The binder covered a patch of its target, a bacterial DUF6883 domain-containing protein, where an oily strip lay between a positively charged helix-and-loop region and an acidic spot. The starting design was a 68-residue minibinder whose first helix supplied most of the contacts. Every structure and every binding effect described here was calculated; none was measured.

Target sequence: MPNASEAEVPEAKIVRYLLNPNHRSGKSKAQFFLRHGFRSEEWAKLATALLQHASENEVTRREPTPLGERFVIDGLIALADGSTAMLRVVWFIETGETIARLATAYPVRSKRTTQ

Starting binder sequence: DDDDDDDDDELFRLELLIILLRRLGGGGAPIKPADEYTPEEVEALKERVARRAQNSDLLEAYEYTMFQ

Predicted structure:
């Protein structure tokens, strides 16, 4: 992903969505991250893990839109409880921009389980 | 193993609406991260973008955003 080291992870995306078990569309994602040791008061730990995931893994898929491009990255992540999971993280770069912003993140099955 | 695409599509649509508003000249109005919008604010945002897009170069991008 272009400029992965400069990607943006907004605090609201972490606290109000990915670690918010009351979010209408993000509940299952929040339950996963909270179960594995992430906490809202330490939201930067998840942000750092997602940035490291983006820097260490290749882009799995690029999805163009009229307003920008989505970058889908599947790769292993170290969770706050010390376990490891296959995580899909989606980033978006707006047309005319160079810096990605976090769109979403959630666990996916490994390639072996998709066979 | 249901895909979460429908829920992610709604949040992504909101992010696209924010981009559209910025490009349509939503100048003096404060723009905040998508995850900070209440449902009522989301509906107001949709209305603002719809009105501004009607006579703009961005009508096709708006239609993609709302109907894709």
């Amino acid at each position: 992903m272009p400029n992965a080291s400069e990607a943006e992870v907004p605090e609201a995306k972490i606290v109000r969505y990915l670690l918010n078990p009351n979010h209408r569309s993000g509940k299952s994602k929040a339950q996963f991250f909270l179960r594995h040791g992430f906490r809202s008061e330490e939201w930067a730990k998840l942000a750092t893990a997602l940035l490291q995931h983006a820097s260490e893994n290749e882009v799995t898929r690029r999805e163009p839109t009229p307003l920008g491009e989505r970058f889908v990255i599947d790769g292993l992540i170290a969770l706050a409880d010390g376990s490891t999971a296959m995580l899909r993280v989606v980033w978006f770069i707006e047309t005319g921009e160079t810096i990605a912003r976090l769109a979403t993140a959630y666990p996916v099955r490994s390639k072996r389980t998709t066979q | 193993d249901d895909d979460d695409d429908d829920d992610d599509d709604e949040l992504f649509r909101l992010e696209l609406l924010i981009i559209l508003l910025r490009r349509l000249g939503g100048g003096g109005a404060p723009i905040k991260p998508a995850d900070e919008y209440t449902p009522e604010e989301v509906e107001a945002l949709k209305e603002r973008v719809a009105r501004r897009a009607q006579n703009s170069d961005l009508l096709e991008a708006y239609e993609y955003t709302m109907f894709q």

The target's oily strip centered on Leu67 and Phe92. Its basic side included Lys13, Arg16 and Lys29, and its acidic spot was Glu94. Each variant below was compared with the incumbent, the best design so far, which at first was the starting design.

## Trial 1: Asp1 to Ile, Ile19 to Asn, Pro33 to His

The variant with Asp1 to Ile, Ile19 to Asn and Pro33 to His was inferior by the score, so the incumbent stayed. In the incumbent, binder Ile19 sat in helix 1 against target Leu67, Phe92 and Glu94. Pro33, in a loop, only brushed target Ala12, and Asp1 had no lasting contact. The variant's computed placement was too uncertain to read new contacts. Polar asparagine probably suited the oily strip less well than isoleucine, though the three replacements were not separated.

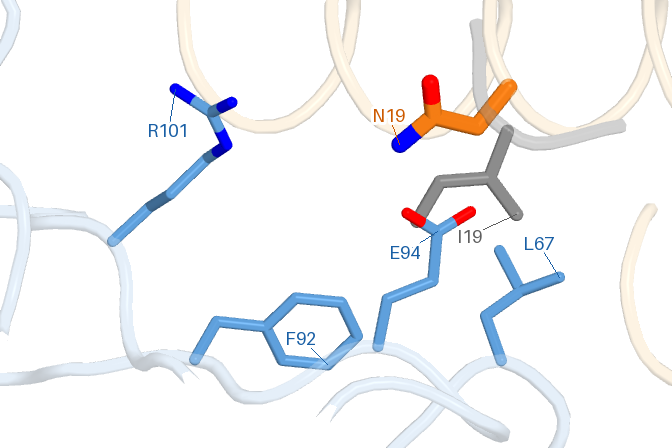
Binder Ile19 to Asn, old side chain gray and new one orange, with target Leu67, Phe92, Glu94 and Arg101 in blue. In every panel, a dashed line is a polar contact in that particular model; a bond that most other predictions lack is treated as absent in the text.

## Trial 2: Leu16 to Trp, Ile19 to Arg, Pro39 to Tyr

Leu16 to Trp, Ile19 to Arg and Pro39 to Tyr were together predicted to diminish binding, and none was kept. Binder Leu16 and Ile19 shared the strip in helix 1, both touching target Leu67 and Phe92. Pro39, in helix 2, lightly met target Arg24. No dependable contacts could be read for the new side chains. A likely factor was arginine's charge, which would be costly to bury where isoleucine had met oily residues.

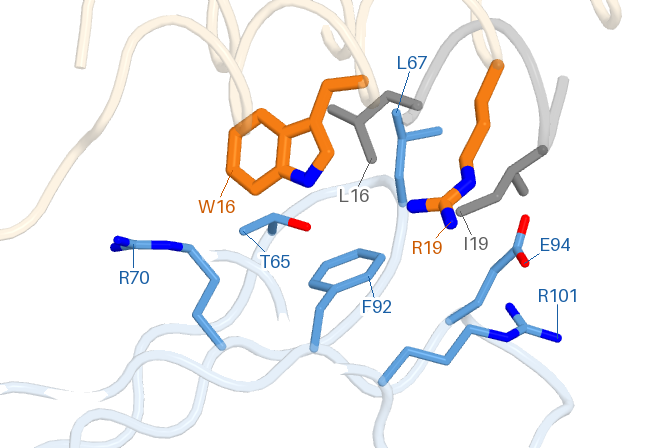
Binder Leu16 to Trp and Ile19 to Arg, shown with target Leu67, Phe92 and Glu94 among the neighboring residues.

## Trial 3: Phe12 to Pro, Leu16 to Arg, Ala61 to Thr

With Phe12 to Pro, Leu16 to Arg and Ala61 to Thr, the modelled interaction got weaker, and the incumbent was retained. Binder Phe12 had lain on target Thr65, Arg70 and Phe92, one stretch of helix 1 away from Leu16 on Leu67 and Phe92. Ala61, in helix 3, also met Leu67. The variant's own pose was unreliable, so its contacts remained unknown. Proline fits poorly inside a helix, which may have contributed, but the trial could not assign the loss to one position.

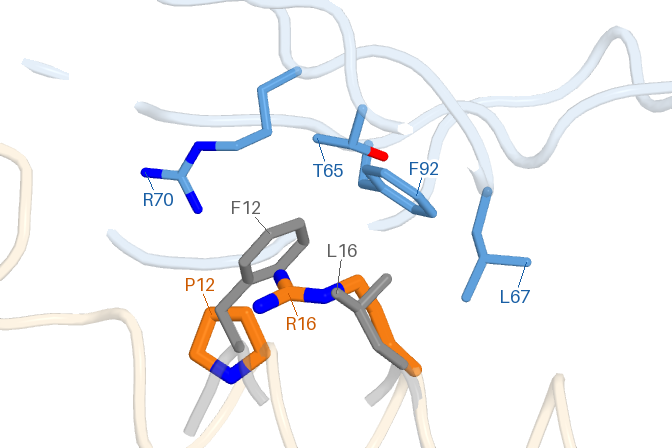
Binder Phe12 to Pro and Leu16 to Arg, with the variant laid onto the earlier design's pose beside target Thr65, Leu67, Arg70 and Phe92.

## Trial 4: Phe12 to Leu, Glu15 to Arg, Glu36 to Pro

The next variant carried Phe12 to Leu, Glu15 to Arg and Glu36 to Pro; by the score it was inferior, and it was set aside. Binder Glu15, in helix 1, had formed a salt bridge with target Lys13, while Glu36 in the loop rested on target Arg16. Phe12 supplied an aromatic face to Arg70 and Phe92. How the replacements would sit was unclear from the prediction. Arginine at position 15 would put like charges near each other, a plausible part of the loss.

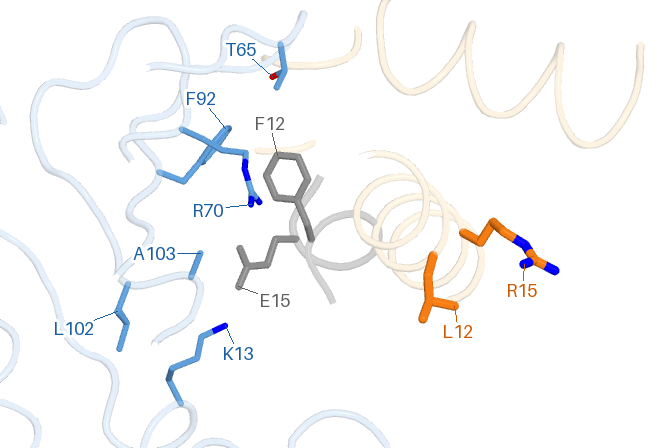
Binder Phe12 to Leu and Glu15 to Arg, laid onto the earlier design's pose, with target Lys13, Thr65, Arg70 and Phe92 among the residues drawn.

## Trial 5: Asp8 to Glu, Pro33 to Arg, Glu36 to Leu

Asp8 to Glu, Pro33 to Arg and Glu36 to Leu made a variant predicted to diminish binding, leaving the incumbent in place. Binder Asp8, in helix 1, had a salt bridge with target Lys29 and a hydrogen bond to Thr104. Glu36 lay against Arg16, and Pro33 grazed Ala12. The new contacts could not be trusted. Glutamate kept the charge at position 8, whereas leucine removed a negative charge near Arg16; the latter may have hurt, but was not tested alone.

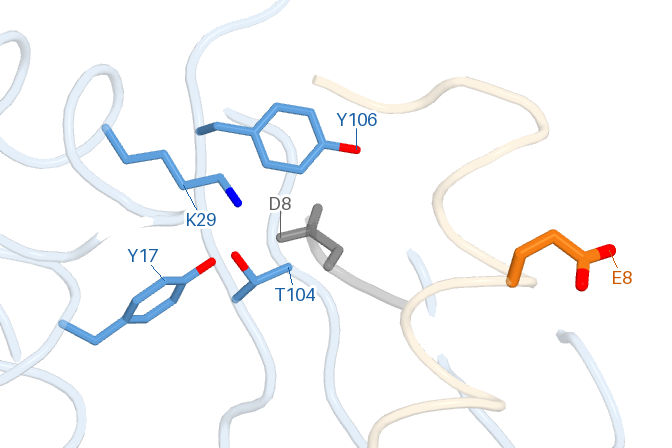
Binder Asp8 to Glu, laid onto the earlier design's pose, with target Tyr17, Lys29, Thr104 and Tyr106.

## Trial 6: Leu11 to Ile, Leu16 to Pro, Asp35 to Asn

A weaker modelled interaction followed from Leu11 to Ile, Leu16 to Pro and Asp35 to Asn, and the starting design remained the incumbent. Binder Leu11 had covered target Tyr17 from helix 1. Asp35, in the loop, had paired with Lys13 through a salt bridge, and Leu16 had filled the strip at Leu67 and Phe92. The variant's interface was again too uncertain to describe. Proline at position 16 may have disturbed the helix, although the other two replacements could also have mattered.

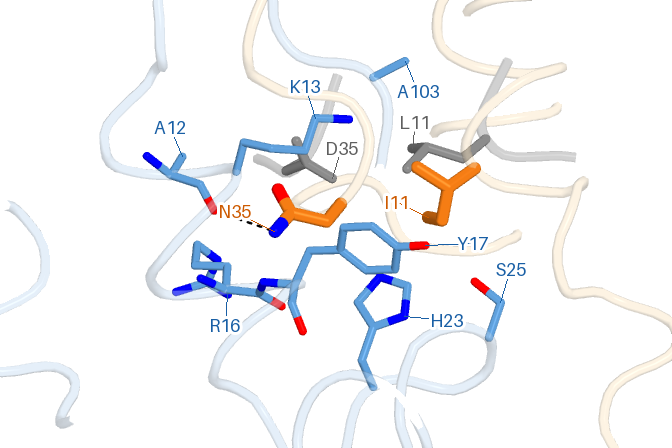
Binder Leu11 to Ile and Asp35 to Asn, with target Lys13, Arg16, Tyr17 and His23 among the residues drawn.

## Trial 7: Tyr64 to Trp, Thr65 to Ile

Tyr64 to Trp and Thr65 to Ile gave a variant that was superior by the score, and it became the incumbent. Both positions were in the binder's helix 3. Trp64 kept the tyrosine's contacts with target Thr65 and Pro66, and Ile65 still only skimmed target Leu67. The contact pattern therefore did not explain the gain by itself. Tryptophan's larger aromatic surface may have covered Pro66 better, but the two replacements came together.

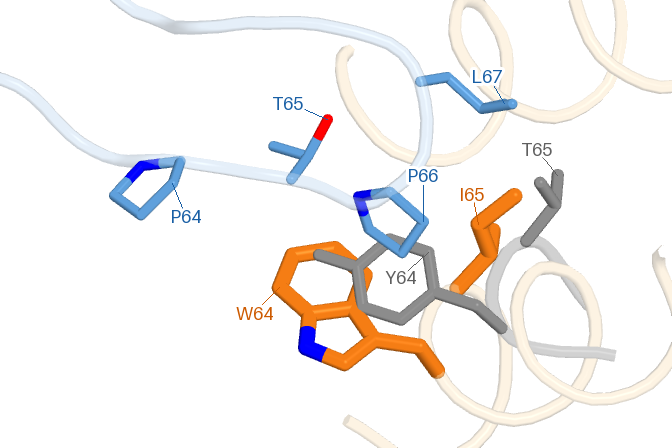
Binder Tyr64 to Trp and Thr65 to Ile, with target Pro64, Thr65, Pro66 and Leu67.

## Trial 8: Asp4 to Asn, Leu11 to Met, Asp35 to Pro

Asp4 to Asn, Leu11 to Met and Asp35 to Pro were predicted to boost binding, and all three were carried forward. In the incumbent, binder Asp35 had rested on target Arg16. Pro35 reached Ala12, Lys13, Arg16 and Tyr17, and its backbone hydrogen-bonded to His23. Met11 stayed on Tyr17, while Asn4 lost a faint touch on Tyr106. Nearby, Pro33 gained Ala12 and Arg23 gained Leu67. The wider nonpolar contact at position 35 was a likely contributor.

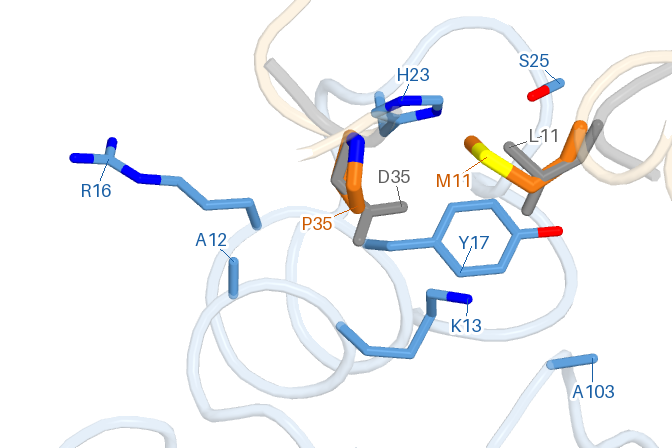
Binder Leu11 to Met and Asp35 to Pro, with target Ala12, Lys13, Arg16, Tyr17 and His23 among the residues drawn.

## Trial 9: Asp5 to Glu, Glu15 to Asp, Leu16 to Met

The modelled interaction got stronger with Asp5 to Glu, Glu15 to Asp and Leu16 to Met, making this variant the new incumbent. Binder Asp5 had hydrogen-bonded to target Tyr106; Glu5 instead lay on Tyr106 and formed a salt bridge with Arg88. Asp15 kept the salt bridge with Lys13, and Met16 kept Leu67 and Phe92. Met11 also came to rest on Lys13. Glutamate's longer acidic side chain may have helped it pair with Arg88, though the gain belonged to the group.

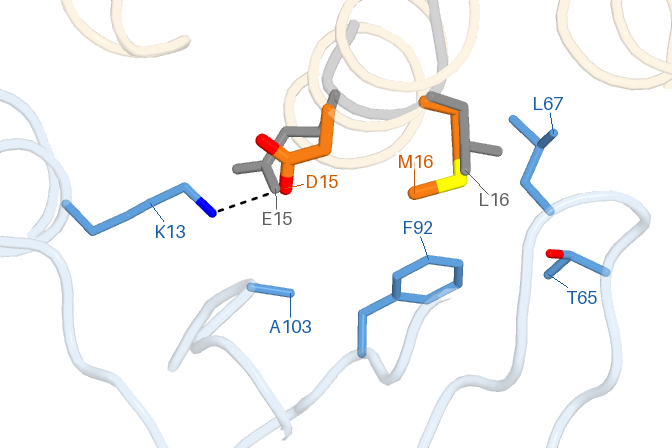
Binder Glu15 to Asp and Leu16 to Met, with target Lys13, Thr65, Leu67, Phe92 and Ala103.

## Trial 10: Phe12 to Ile, Pro35 to Ala, Ala61 to Ser

Phe12 to Ile, Pro35 to Ala and Ala61 to Ser produced a variant far inferior by the score, so the incumbent stayed. Binder Ile12 kept target Arg70 but exchanged Phe92 for Thr104. Ala35 held Ala12 and Arg16 but lost Lys13, Tyr17 and the backbone hydrogen bond to His23. Ser61 rested on Pro66 and lost its slight touch on Leu67, while Met16 gained Thr65. Smaller side chains at positions 12 and 35 probably covered less surface, but their shares of the large drop were unknown.

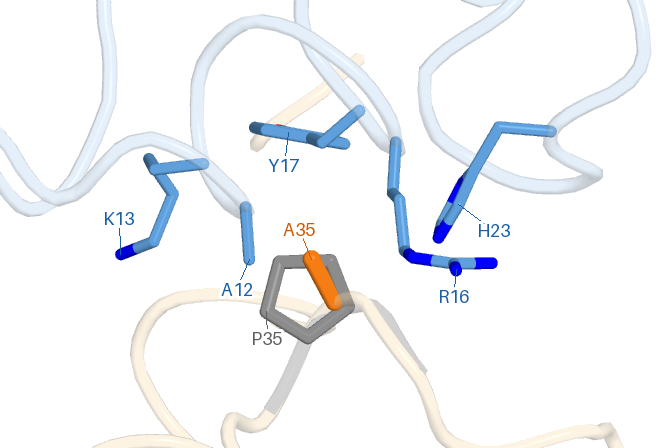
Binder Pro35 to Ala, with target Ala12, Lys13, Arg16, Tyr17 and His23.

## Trial 11: Glu5 to Gln, Asp8 to Glu, Val42 to Arg

The variant with Glu5 to Gln, Asp8 to Glu and Val42 to Arg was predicted to diminish binding and was not adopted. Binder Gln5 lost both the salt bridge with target Arg88 and the contact with Tyr106. Glu8 preserved the incumbent's salt bridge with Arg70 and contacts with Thr104 and Tyr106, even adding a hydrogen bond to Tyr106. Arg42, in helix 2, traded a light touch on Arg24 for light touches on His23 and Ser25. Neutral glutamine could not replace glutamate's charge, a probable part of the loss.

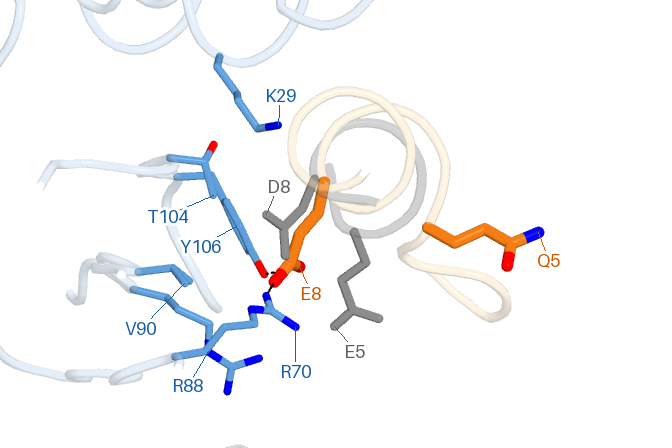
Binder Glu5 to Gln and Asp8 to Glu, with target Arg70, Arg88, Thr104 and Tyr106 among the residues drawn.

## Trial 12: Asp8 to Ala, Ile18 to Arg, Glu36 to Asp

Asp8 to Ala, Ile18 to Arg and Glu36 to Asp were together superior by the score, and the variant became the incumbent. Binder Ala8 gave up the salt bridge with target Arg70 but stayed on Thr104 and Tyr106. Asp36 retained the contact and salt bridge with Arg16, and position 18 faced no target residue before or after. Arg22, unchanged, gained a salt bridge with Glu94. That extra charge pairing may have offset the lost one, but the contacts did not settle which replacement helped.

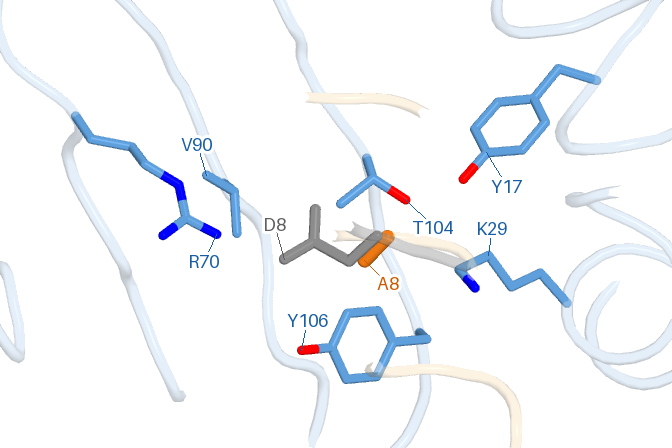
Binder Asp8 to Ala, with target Lys29, Arg70, Thr104 and Tyr106 among the residues drawn.

## Trial 13: Asp15 to Glu, Leu20 to Ile, Pro35 to Ser

With Asp15 to Glu, Leu20 to Ile and Pro35 to Ser, the modelled interaction got much weaker, and the incumbent was kept. Binder Glu15 still paired with target Lys13, and Ile20 still lay on Leu67. Ser35 kept Arg16 and the backbone hydrogen bond to His23, but lost Ala12, Lys13 and Tyr17. Met11 moved from Lys13 to Ser25, and Ala8 lost Tyr106. Serine's smaller, polar side chain probably covered this surface less well than proline.

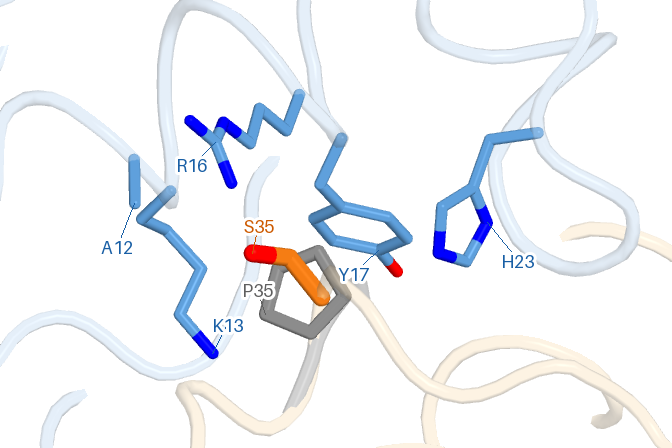
Binder Pro35 to Ser, with target Ala12, Lys13, Arg16, Tyr17 and His23.

## Trial 14: Glu10 to Arg, Glu40 to Ala, Glu63 to Arg

Glu10 to Arg, Glu40 to Ala and Glu63 to Arg were predicted to boost binding, and this variant became the incumbent. Binder Arg10 merely grazed target Ser25, as Glu10 had, and positions 40 and 63 had no target contact either way. Unchanged Asp7 gained contact with Tyr17 and hydrogen bonds to Tyr17 and Ser25. Against that, Ala8 lost Thr104 and Pro35 lost its backbone hydrogen bond to His23. The replaced side chains' own contacts did not explain the gain.

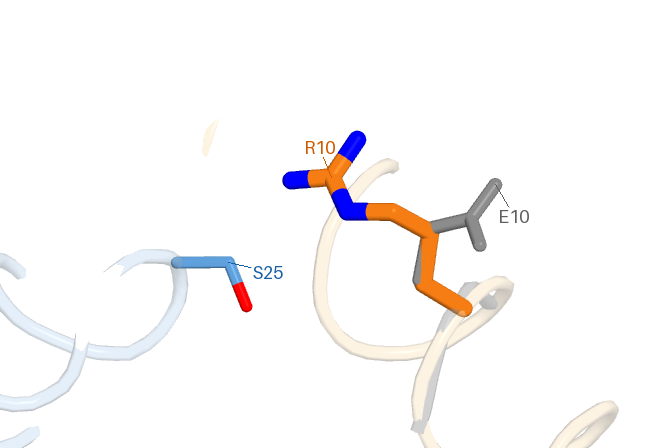
Binder Glu10 to Arg, with target Ser25.

## Trial 15: Asp3 to Glu, Asp15 to Glu, Ala61 to Leu

Asp3 to Glu, Asp15 to Glu and Ala61 to Leu formed a variant inferior by the score, and the incumbent was left unchanged. Binder Glu15 again kept its salt bridge with target Lys13, and Leu61 kept Pro66 and Leu67. Glu3 touched Ser28 slightly but no longer Lys29. Asn4 and Asp7 gained Lys29, and Ile65 gained Leu67; however, Ile19 and Leu20 lost Leu67, and Ala8 lost Tyr106. Bulkier leucine may have crowded its neighbors around Leu67.

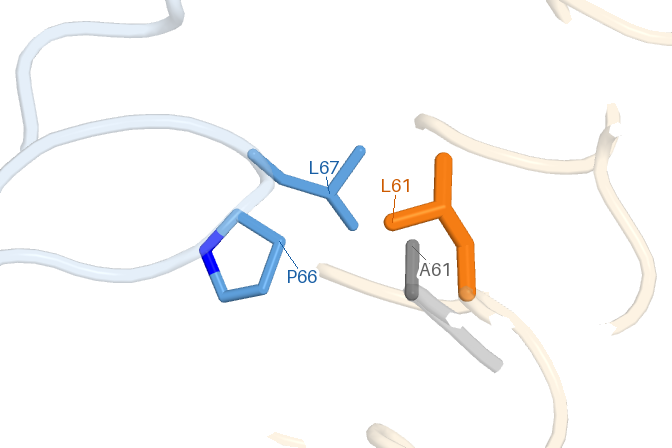
Binder Ala61 to Leu, with target Pro66 and Leu67.

## Trial 16: Asn4 to Glu, Pro39 to Ala

A weaker modelled interaction came from Asn4 to Glu with Pro39 to Ala, so neither was carried forward. Binder Glu4 kept its backbone hydrogen bond to target Lys29 and its contact with Tyr106, and also lay on Lys29. Ala39 was left with only a slight touch on Arg24, where Pro39 had made fuller contact. Glu5 lost Tyr106, while Pro35 regained its backbone hydrogen bond to His23. Alanine's smaller side chain may explain part of the decline, but the pair was not separated.

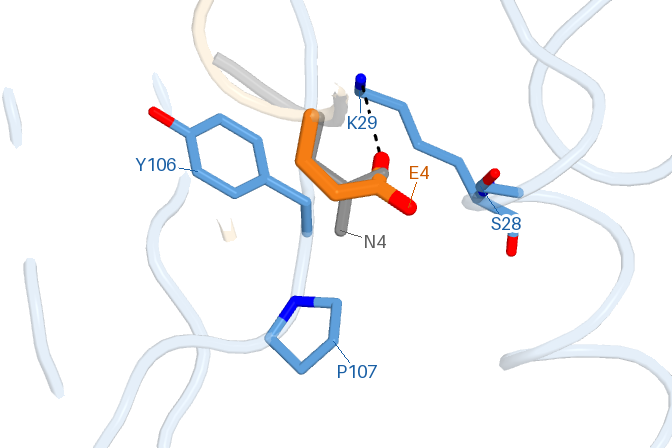
Binder Asn4 to Glu, with target Ser28, Lys29, Tyr106 and Pro107.

## Trial 17: Ala8 to Pro, Arg22 to Ser, Arg23 to Trp

The variant with Ala8 to Pro, Arg22 to Ser and Arg23 to Trp was predicted to diminish binding greatly, and the incumbent held. Binder Ser22 lost the salt bridge with target Glu94. Trp23 covered Leu67, Glu94 and Thr95 and hydrogen-bonded to Glu94, but lost the salt bridge there and the hydrogen bond to Thr95's backbone. Pro8 stayed on Tyr106, yet Asn4 lost Lys29 and Tyr106, and Glu5 lost Arg88. Pro35 regained its backbone bond to His23. Removing two positive charges beside Glu94 was a likely cause.

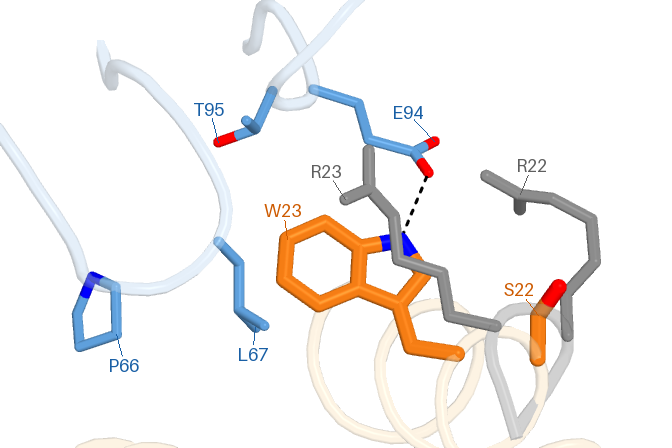
Binder Arg22 to Ser and Arg23 to Trp, with target Pro66, Leu67, Glu94 and Thr95.

The best design overall was the variant from trial 14, predicted to bind far better than the start.

Final binder sequence: DDDNEDDADRMFRLDMLRILLRRLGGGGAPIKPAPDYTPAEVEALKERVARRAQNSDLLEAYRWIMFQ

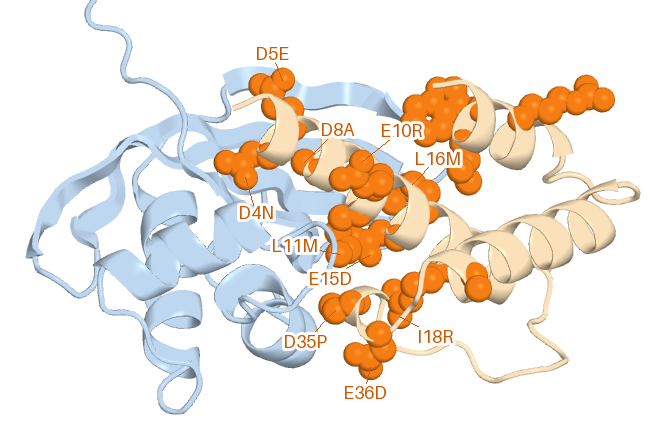
The whole final complex, target pale blue and binder pale orange, with side chains that differ from the start shown as orange spheres.

## What this target wants from a binder

The predictions favored an oily center to helix 1. Binder Phe12, Met16, Ile19 and Leu20 covered target Leu67, Phe92 and Arg70 between them. Variants with leucine, isoleucine or proline at position 12 all lost, as did those with polar or charged residues at 19, and with tryptophan, arginine or proline at 16.

Around that center, charge had to match. Acids at binder positions 5, 15 and 36 paired with target Arg88, Lys13 and Arg16, while Arg22 and Arg23 answered Glu94. The predictions advised against neutralizing or reversing these charges, though such changes were always tested in groups. Position 8 was more tolerant: alanine was accepted there despite losing a salt bridge.

Proline was favored at position 35, where it covered Ala12, Lys13, Arg16 and Tyr17; alanine and serine both appeared in much weaker variants. Keeping Pro39 near Arg24, small Ala61 near Leu67, and aromatic Trp64 on Pro66 also looked sensible, with less certainty, because each was changed only alongside other positions.